# Side-chain swaps in a minibinder against peptide deformylase

The target was peptide deformylase from the Patescibacteria group.

Target sequence: MIVTYPNKLLRQKSTTVKTEEFSSPEIKKLIADMKYWIKKAGGVGLAAVQIGTLKRIILVEIDGNIGAYINPKITKRSLKKIAIEEGCLSVPGKNGYVKRSQKITVKTLNEQGDMIKLDLKNIPSIIFQHEIDHLNGVLFIDKLIKK

Starting binder sequence: DESEEERFDRRQLRRAIRMFRMAEMDDEDKRWILRRARRIVRRMMRRSSSEESRRYLRELLRILNRLQASDDDEEIGRLYRELIRVFRELFGEQ

The two are predicted to dock like this:
Amino acid sequence: MIVTYPNKLLRQKSTTVKTEEFSSPEIKKLIADMKYWIKKAGGVGLAAVQIGTLKRIILVEIDGNIGAYINPKITKRSLKKIAIEEGCLSVPGKNGYVKRSQKITVKTLNEQGDMIKLDLKNIPSIIFQHEIDHLNGVLFIDKLIKK
Amino acid sequence: DESEEERFDRRQLRRAIRMFRMAEMDDEDKRWILRRARRIVRRMMRRSSSEESRRYLRELLRILNRLQASDDDEEIGRLYRELIRVFRELFGEQ
Repeated sequence: MIVTYPNKLLRQKSTTVKTEEFSSPEIKKLIADMKYWIKKAGGVGLAAVQIGTLKRIILVEIDGNIGAYINPKITKRSLKKIAIEEGCLSVPGKNGYVKRSQKITVKTLNEQGDMIKLDLKNIPSIIFQHEIDHLNGVLFIDKLIKK
Repeated sequence: DESEEERFDRRQLRRAIRMFRMAEMDDEDKRWILRRARRIVRRMMRRSSSEESRRYLRELLRILNRLQASDDDEEIGRLYRELIRVFRELFGEQ
């Protein structure tokens, strides 16, 4: 079940997934639950906190495929920004424009536990930034602009 | 009465339609947008109990498929205007 604003859980910082946890049944179940909810809701991104768990795990659709990303960290951001209308499963009934970095570089573990580096632009860049904000207790409604 | 899931899908479809014509979106982005829009329309079709709504949704899907296949700017412009018209008719929006 999707956690919704103004639930205080959405404002908490999610914790790092420890190395010994990567293959645990708990983390595997969490990712499976996240994939169930994102598909059921028709979403393109989801953070674990949105289903009640304060772990630094997100799902993002890239090239038509939903991938799980563990401990994602943005290591580079373009100066150029793009303003896109955003919505969120955890903030029902609200949409608005948010300005985000057009391009980012992300270091992250993938679902197999491999450390990978992603260079993202436009749509995947925006989704990743939105989902990483959730891990830091930040909602898109904090960043709305007039457009 | 429109359910929360239906409202979310409608908003996401409208968002996809708006993004398609943004100057910042390249061909890769447009392919993503069209793929996303088609997925949303199919979700709406699976939930729909109204034959009238399904007719509009089939028309939206037809237009989206033609947008995917076209590289003619004049045709894309025409299809986009028709996409907006059908969307507004389906949801009673002005």

All structures and binding outcomes here were computed, and none was checked by experiment.

## Step 1: M25F

Binder M25, in the loop between helices 1 and 2, rested against target I123. With phenylalanine there, binding was predicted to be better. F25 touched target N122 as well as I123, and binder M19 also reached I123. The larger, stiffer ring probably filled this hydrophobic patch more fully. The variant became the reference, the best design so far and the base for further swaps.

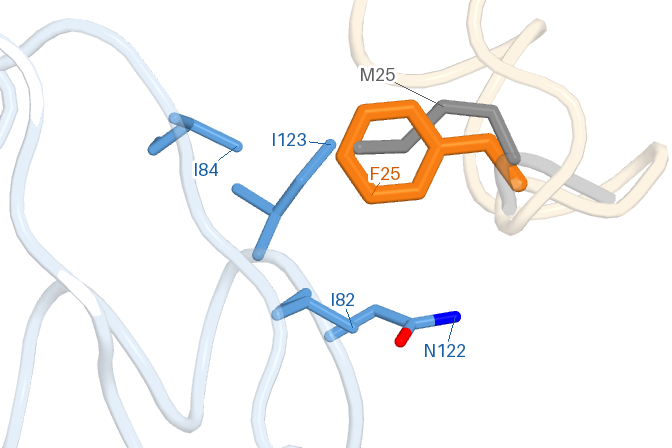
M25F near target I82, I84, N122 and I123, with the old side chain gray, the new one orange and target residues blue. These views use one predicted model apiece and draw its polar contacts as dashes; some don't hold up in repeat predictions, and the text doesn't count them.

## Step 2: R35N

Binder R35, on helix 2, lay against target D63 and G64. After R35N, the modelled binder ended up binding about as well as before. The shorter asparagine made no lasting contact, and binder W32 lost touch with target I127. The arginine apparently contributed little, even beside an acidic residue. The reference stood.

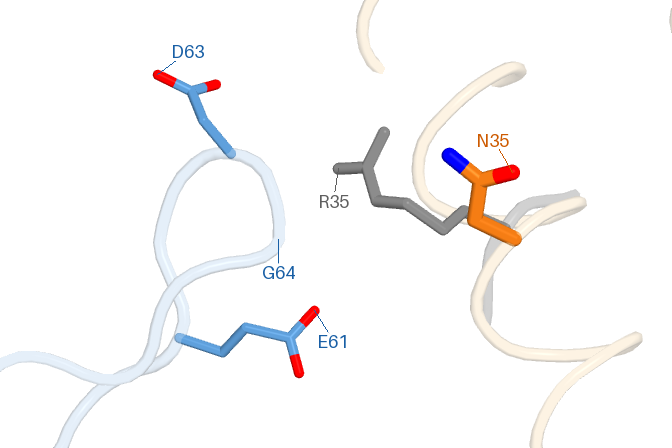
R35N beside target E61, D63 and G64.

## Step 3: Q12R and R36H

Binder Q12, on helix 1, had no stable contact. R36, on helix 2, hydrogen-bonded to the backbone of target G42 and touched V44. With both swaps, predicted recognition of the target continued essentially unaltered. H36 kept only the V44 contact, while R12 picked up a bond to the G42 backbone. One donor may have stood in for the other. Neither swap was kept.

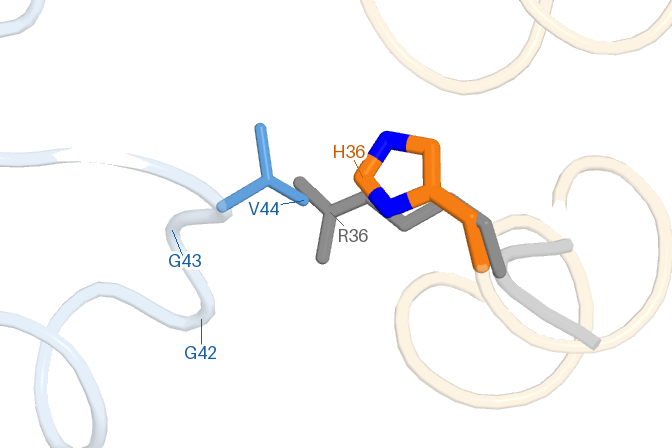
R36H beside target G42, G43 and V44.

## Step 4: F25A

Binder F25 lay against target N122 and I123. Alanine was tried, and binding dropped sharply, per the model. The binder could no longer be placed reliably on the target. A methyl group presumably left too much of the hydrophobic patch uncovered, suggesting that this position was an anchor. F25 stayed.

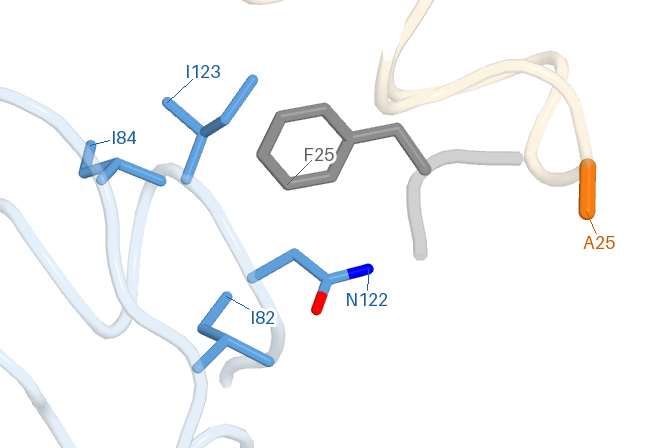
F25A overlaid on the reference pose, with target I82, I84, N122 and I123.

## Step 5: R11K and R43K

Binder R11, on helix 1, touched target G93. R43, on helix 2, bonded to the backbone of target K40 and leaned on G42. The computed effect of the two lysines was unfavorable. K11 bonded to the backbone of target G93, and K43 to those of K40 and A41, but the close fit against the glycines was gone. Arginine's flat guanidinium may lie better on exposed backbone, though neither swap was tested alone. Both were dropped.

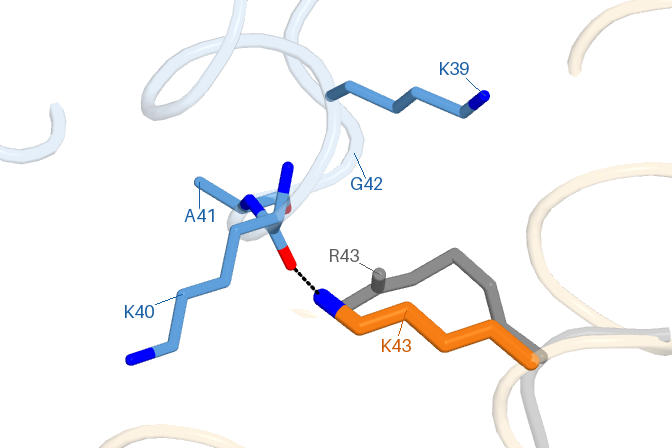
R43K beside target K39, K40, A41 and G42.

## Step 6: F8Q and W32M

Binder F8, on helix 1, contacted target L89, and W32, on helix 2, covered target V44, I123 and I127. With these swaps, binding was expected to be much poorer. Q8 only grazed target A41, and M32 touched P124 instead of the tryptophan's partners. Binder R15 lost its bond to the target E85 backbone, and R43 let go of target K40 and G42. Removing both aromatic rings probably cost too much hydrophobic contact, in unknown shares. The reference was unchanged.

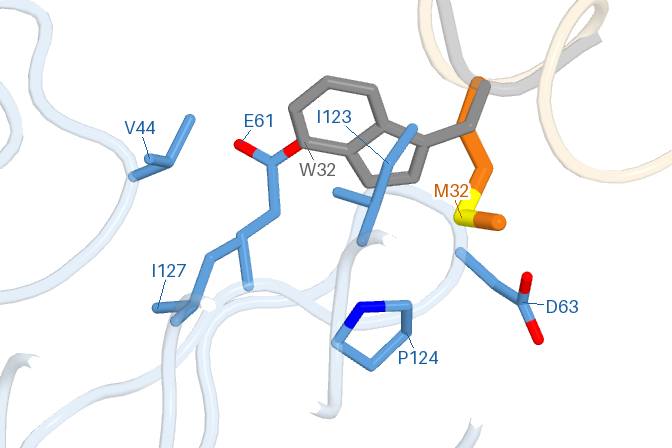
W32M among target V44, E61, D63, I123, P124 and I127.

## Step 7: D29T, R36V and R43H

All three sat on binder helix 2. D29 formed a salt bridge with target K121 and a hydrogen bond with N122, R36 engaged target G42 and V44, and R43 engaged K40 and G42. The triple variant ended up binding far worse in the prediction.

T29 kept the N122 bond but not the salt bridge, V36 only brushed target V44 and E61, and H43 retained the arginine's contacts. Binder Q12 and R47 gained bonds to the target backbone, while R15 and E24 lost theirs. The missing salt bridge and valine's short reach were plausible causes, but could not be separated. None of the swaps was kept.

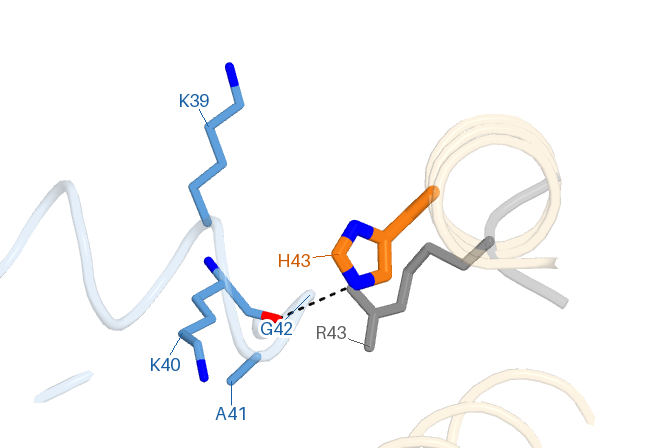
R43H beside target K39, K40, A41 and G42.

## Step 8: W32K

Binder W32 spanned target V44, I123 and I127. With lysine in its place, predicted recognition deteriorated severely, and no dependable binding pose emerged. A thin, charged chain was probably a poor substitute for a broad ring on these nonpolar residues. This single swap showed the importance of W32, which was retained.

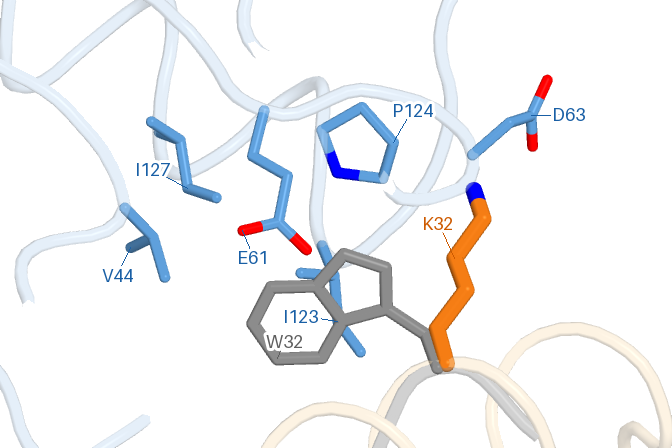
W32K overlaid on the reference pose, with target V44, E61, D63, I123, P124 and I127.

## Step 9: F8L and E28K

Binder F8 touched target L89, and E28, on helix 2, sat near the like-charged target D63. Leucine and lysine were tried, and modelled binding held steady. L8 contacted target L89 and A41, and K28 formed a salt bridge with D63. Binder R15 moved from the target E85 backbone to E86 and N95, while R43 lost target K40 and G42. Gains and losses may have cancelled, and leucine seemed an adequate partner for L89. The reference stood.

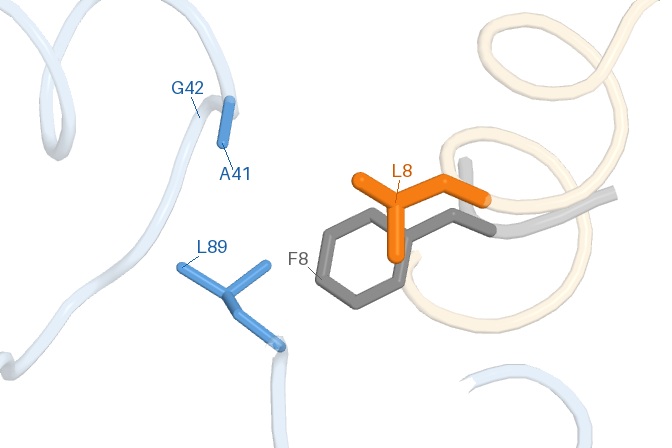
F8L beside target A41, G42 and L89.

## Step 10: F8E, R36S and R43E

Binder F8 met target L89, R36 met G42 and V44, and R43 met K40 and G42. The computed effect of replacing all three was strongly unfavorable. E8 only skimmed target N95, and neither S36 nor E43 held a contact. Glutamate is ill suited to a leucine surface and cannot donate hydrogen bonds to backbone carbonyls, while serine was probably too short. The blame could not be divided, and the swaps were discarded.

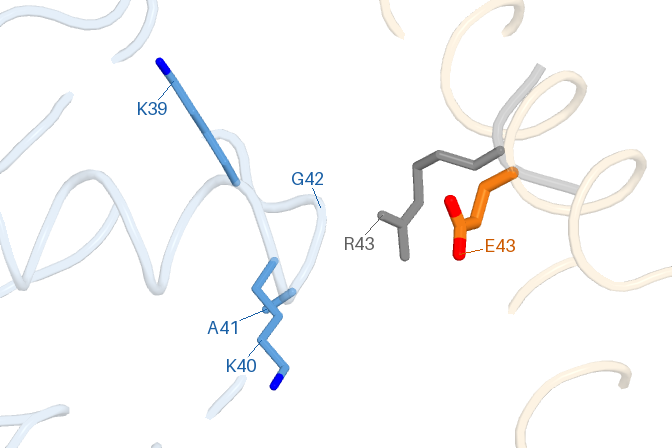
R43E beside target K39, K40, A41 and G42.

## Step 11: E24L, W32M and R39E

Binder E24, in the loop, touched target I82 and bonded through its backbone to N122. W32 covered target V44, I123 and I127, and R39, on helix 2, formed a salt bridge with target E61. With these swaps, binding was predicted to be far poorer, and the model found no trustworthy pose. Losing the tryptophan might have been enough, given step 8, and E39 would also have faced a like charge in target E61. The effect of L24 remained unknown. The reference was kept.

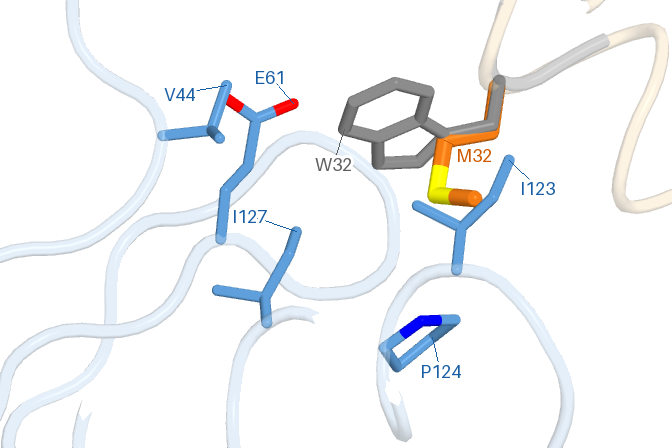
W32M overlaid on the reference pose, with target V44, E61, I123, P124 and I127.

## Step 12: R18K

Binder R18, on helix 1, formed a salt bridge with target E85. With lysine, the binder ended up with about the same predicted binding. K18 preserved the bridge, suggesting that either long cation could serve here. R18 remained.

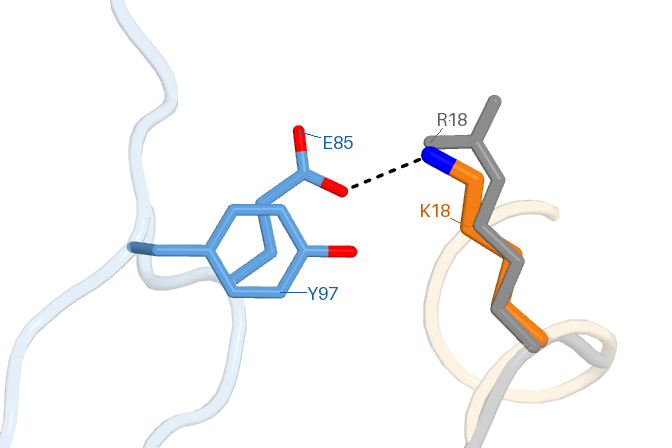
R18K beside target E85 and Y97.

## Step 13: E74D

Binder E74, on helix 4, had no lasting contact with the target. After the swap to aspartate, computed recognition was effectively unaltered. D74 made no contact either, as might be expected of a conservative change away from the interface. It was not carried forward.

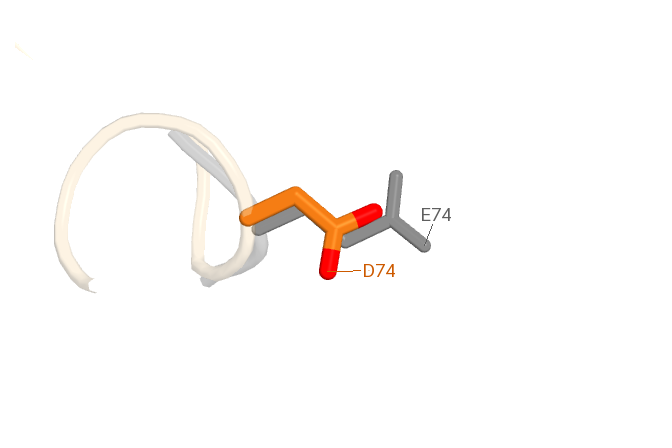
E74D, with no target residue near enough to draw.

## Step 14: R11Q and E28R

Binder R11 touched target G93, and E28 lay close to target D63. Glutamine and arginine were tried, and binding rose, per the model. Q11 lay against target N95 and hydrogen-bonded to it, R28 formed a salt bridge with D63, and binder W32 gained a bond to target E61. Amide pairing and the relief of charge repulsion could both have helped. The salt bridge in step 9 had brought no net gain, so charge reversal could not be given sole credit. This variant became the reference.

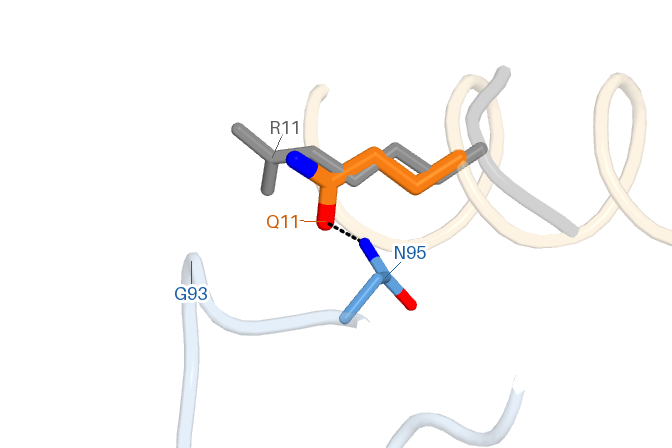
R11Q beside target G93 and N95.

## Step 15: R7T and F25Q

Binder R7, on helix 1, only grazed target G93, while F25 nestled against target I82, N122 and I123. The predicted effect of the pair was strongly unfavorable, and the binder had no reliable placement. Given step 4, the likelier cause was the loss of F25, since a polar amide would cover the isoleucines poorly. R7T was not tested separately. Both swaps were dropped.

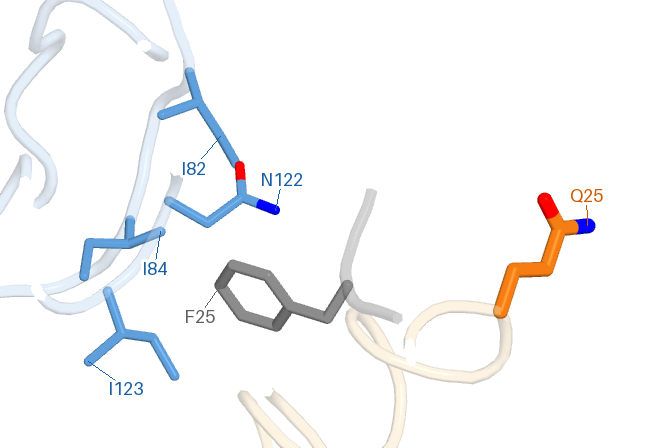
F25Q overlaid on the reference pose, with target I82, I84, N122 and I123.

## Step 16: M22Q, R36H and E51R

Binder M22, in the loop, touched target I82 and I84. R36 engaged target G42 and V44, and E51, on helix 3, had no stable contact. With all three swaps, binding was expected to be better.

Q22 hydrogen-bonded to the backbone of target A83, H36 kept the V44 contact, and R51 stayed clear of the target. Binder F25 reached target I84, Q12 bonded to the G42 backbone, and R15 traded its E85 backbone bond for one to N95. Glutamine may have satisfied an exposed strand edge while F25 took over the isoleucine contact, but no swap was isolated, and the contacts suggested no role for R51. The variant became the reference.

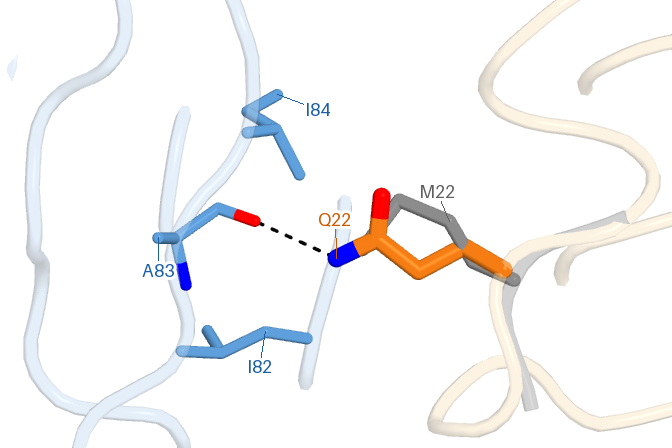
M22Q beside target I82, A83 and I84.

## The final design

The best design carried R11Q, M22Q, M25F, E28R, R36H and E51R. Its predicted binding was far better than that of the starting binder, and its interface was modelled with confidence.

Final binder sequence: DESEEERFDRQQLRRAIRMFRQAEFDDRDKRWILRHARRIVRRMMRRSSSRESRRYLRELLRILNRLQASDDDEEIGRLYRELIRVFRELFGEQ

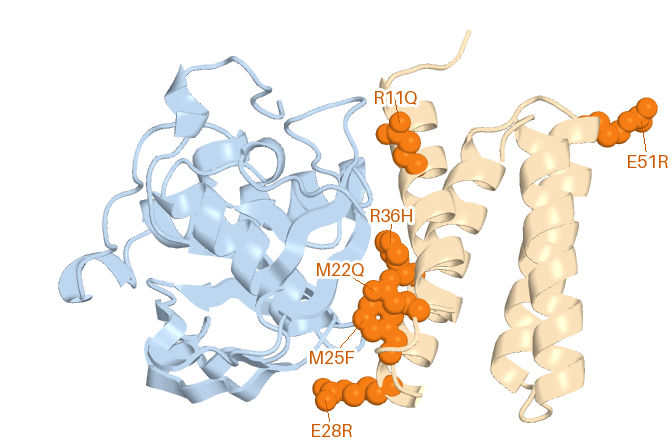
The final complex, with the target pale blue, the binder pale orange and side chains differing from the start as orange spheres.

## What the predictions favored

The clearest preference was for large aromatic side chains at binder positions 25 and 32: phenylalanine against target I82, I84 and I123, and tryptophan across V44, I123 and I127. Every variant that put a small, polar or charged residue at either site, or methionine at 32, fared far worse. Binder position 8 appeared to suit a hydrophobic residue, phenylalanine or leucine, against target L89.

Around this core, the favored design placed cations at binder positions 18, 28 and 39, opposite target E85, D63 and E61. It had glutamines at 11 and 22 for target N95 and the A83 backbone, aspartate at 29 by N122, histidine or previously arginine at 36 against V44, and arginine at 43 by the K40 to G42 backbone. Most of these preferences rested on combined swaps and were less certain. Binder positions 35 and 74 tolerated the changes tried.

The predictions argued chiefly against losing either aromatic anchor and, more tentatively, against acidic residues at binder positions 8, 39 and 43 or short side chains at 36.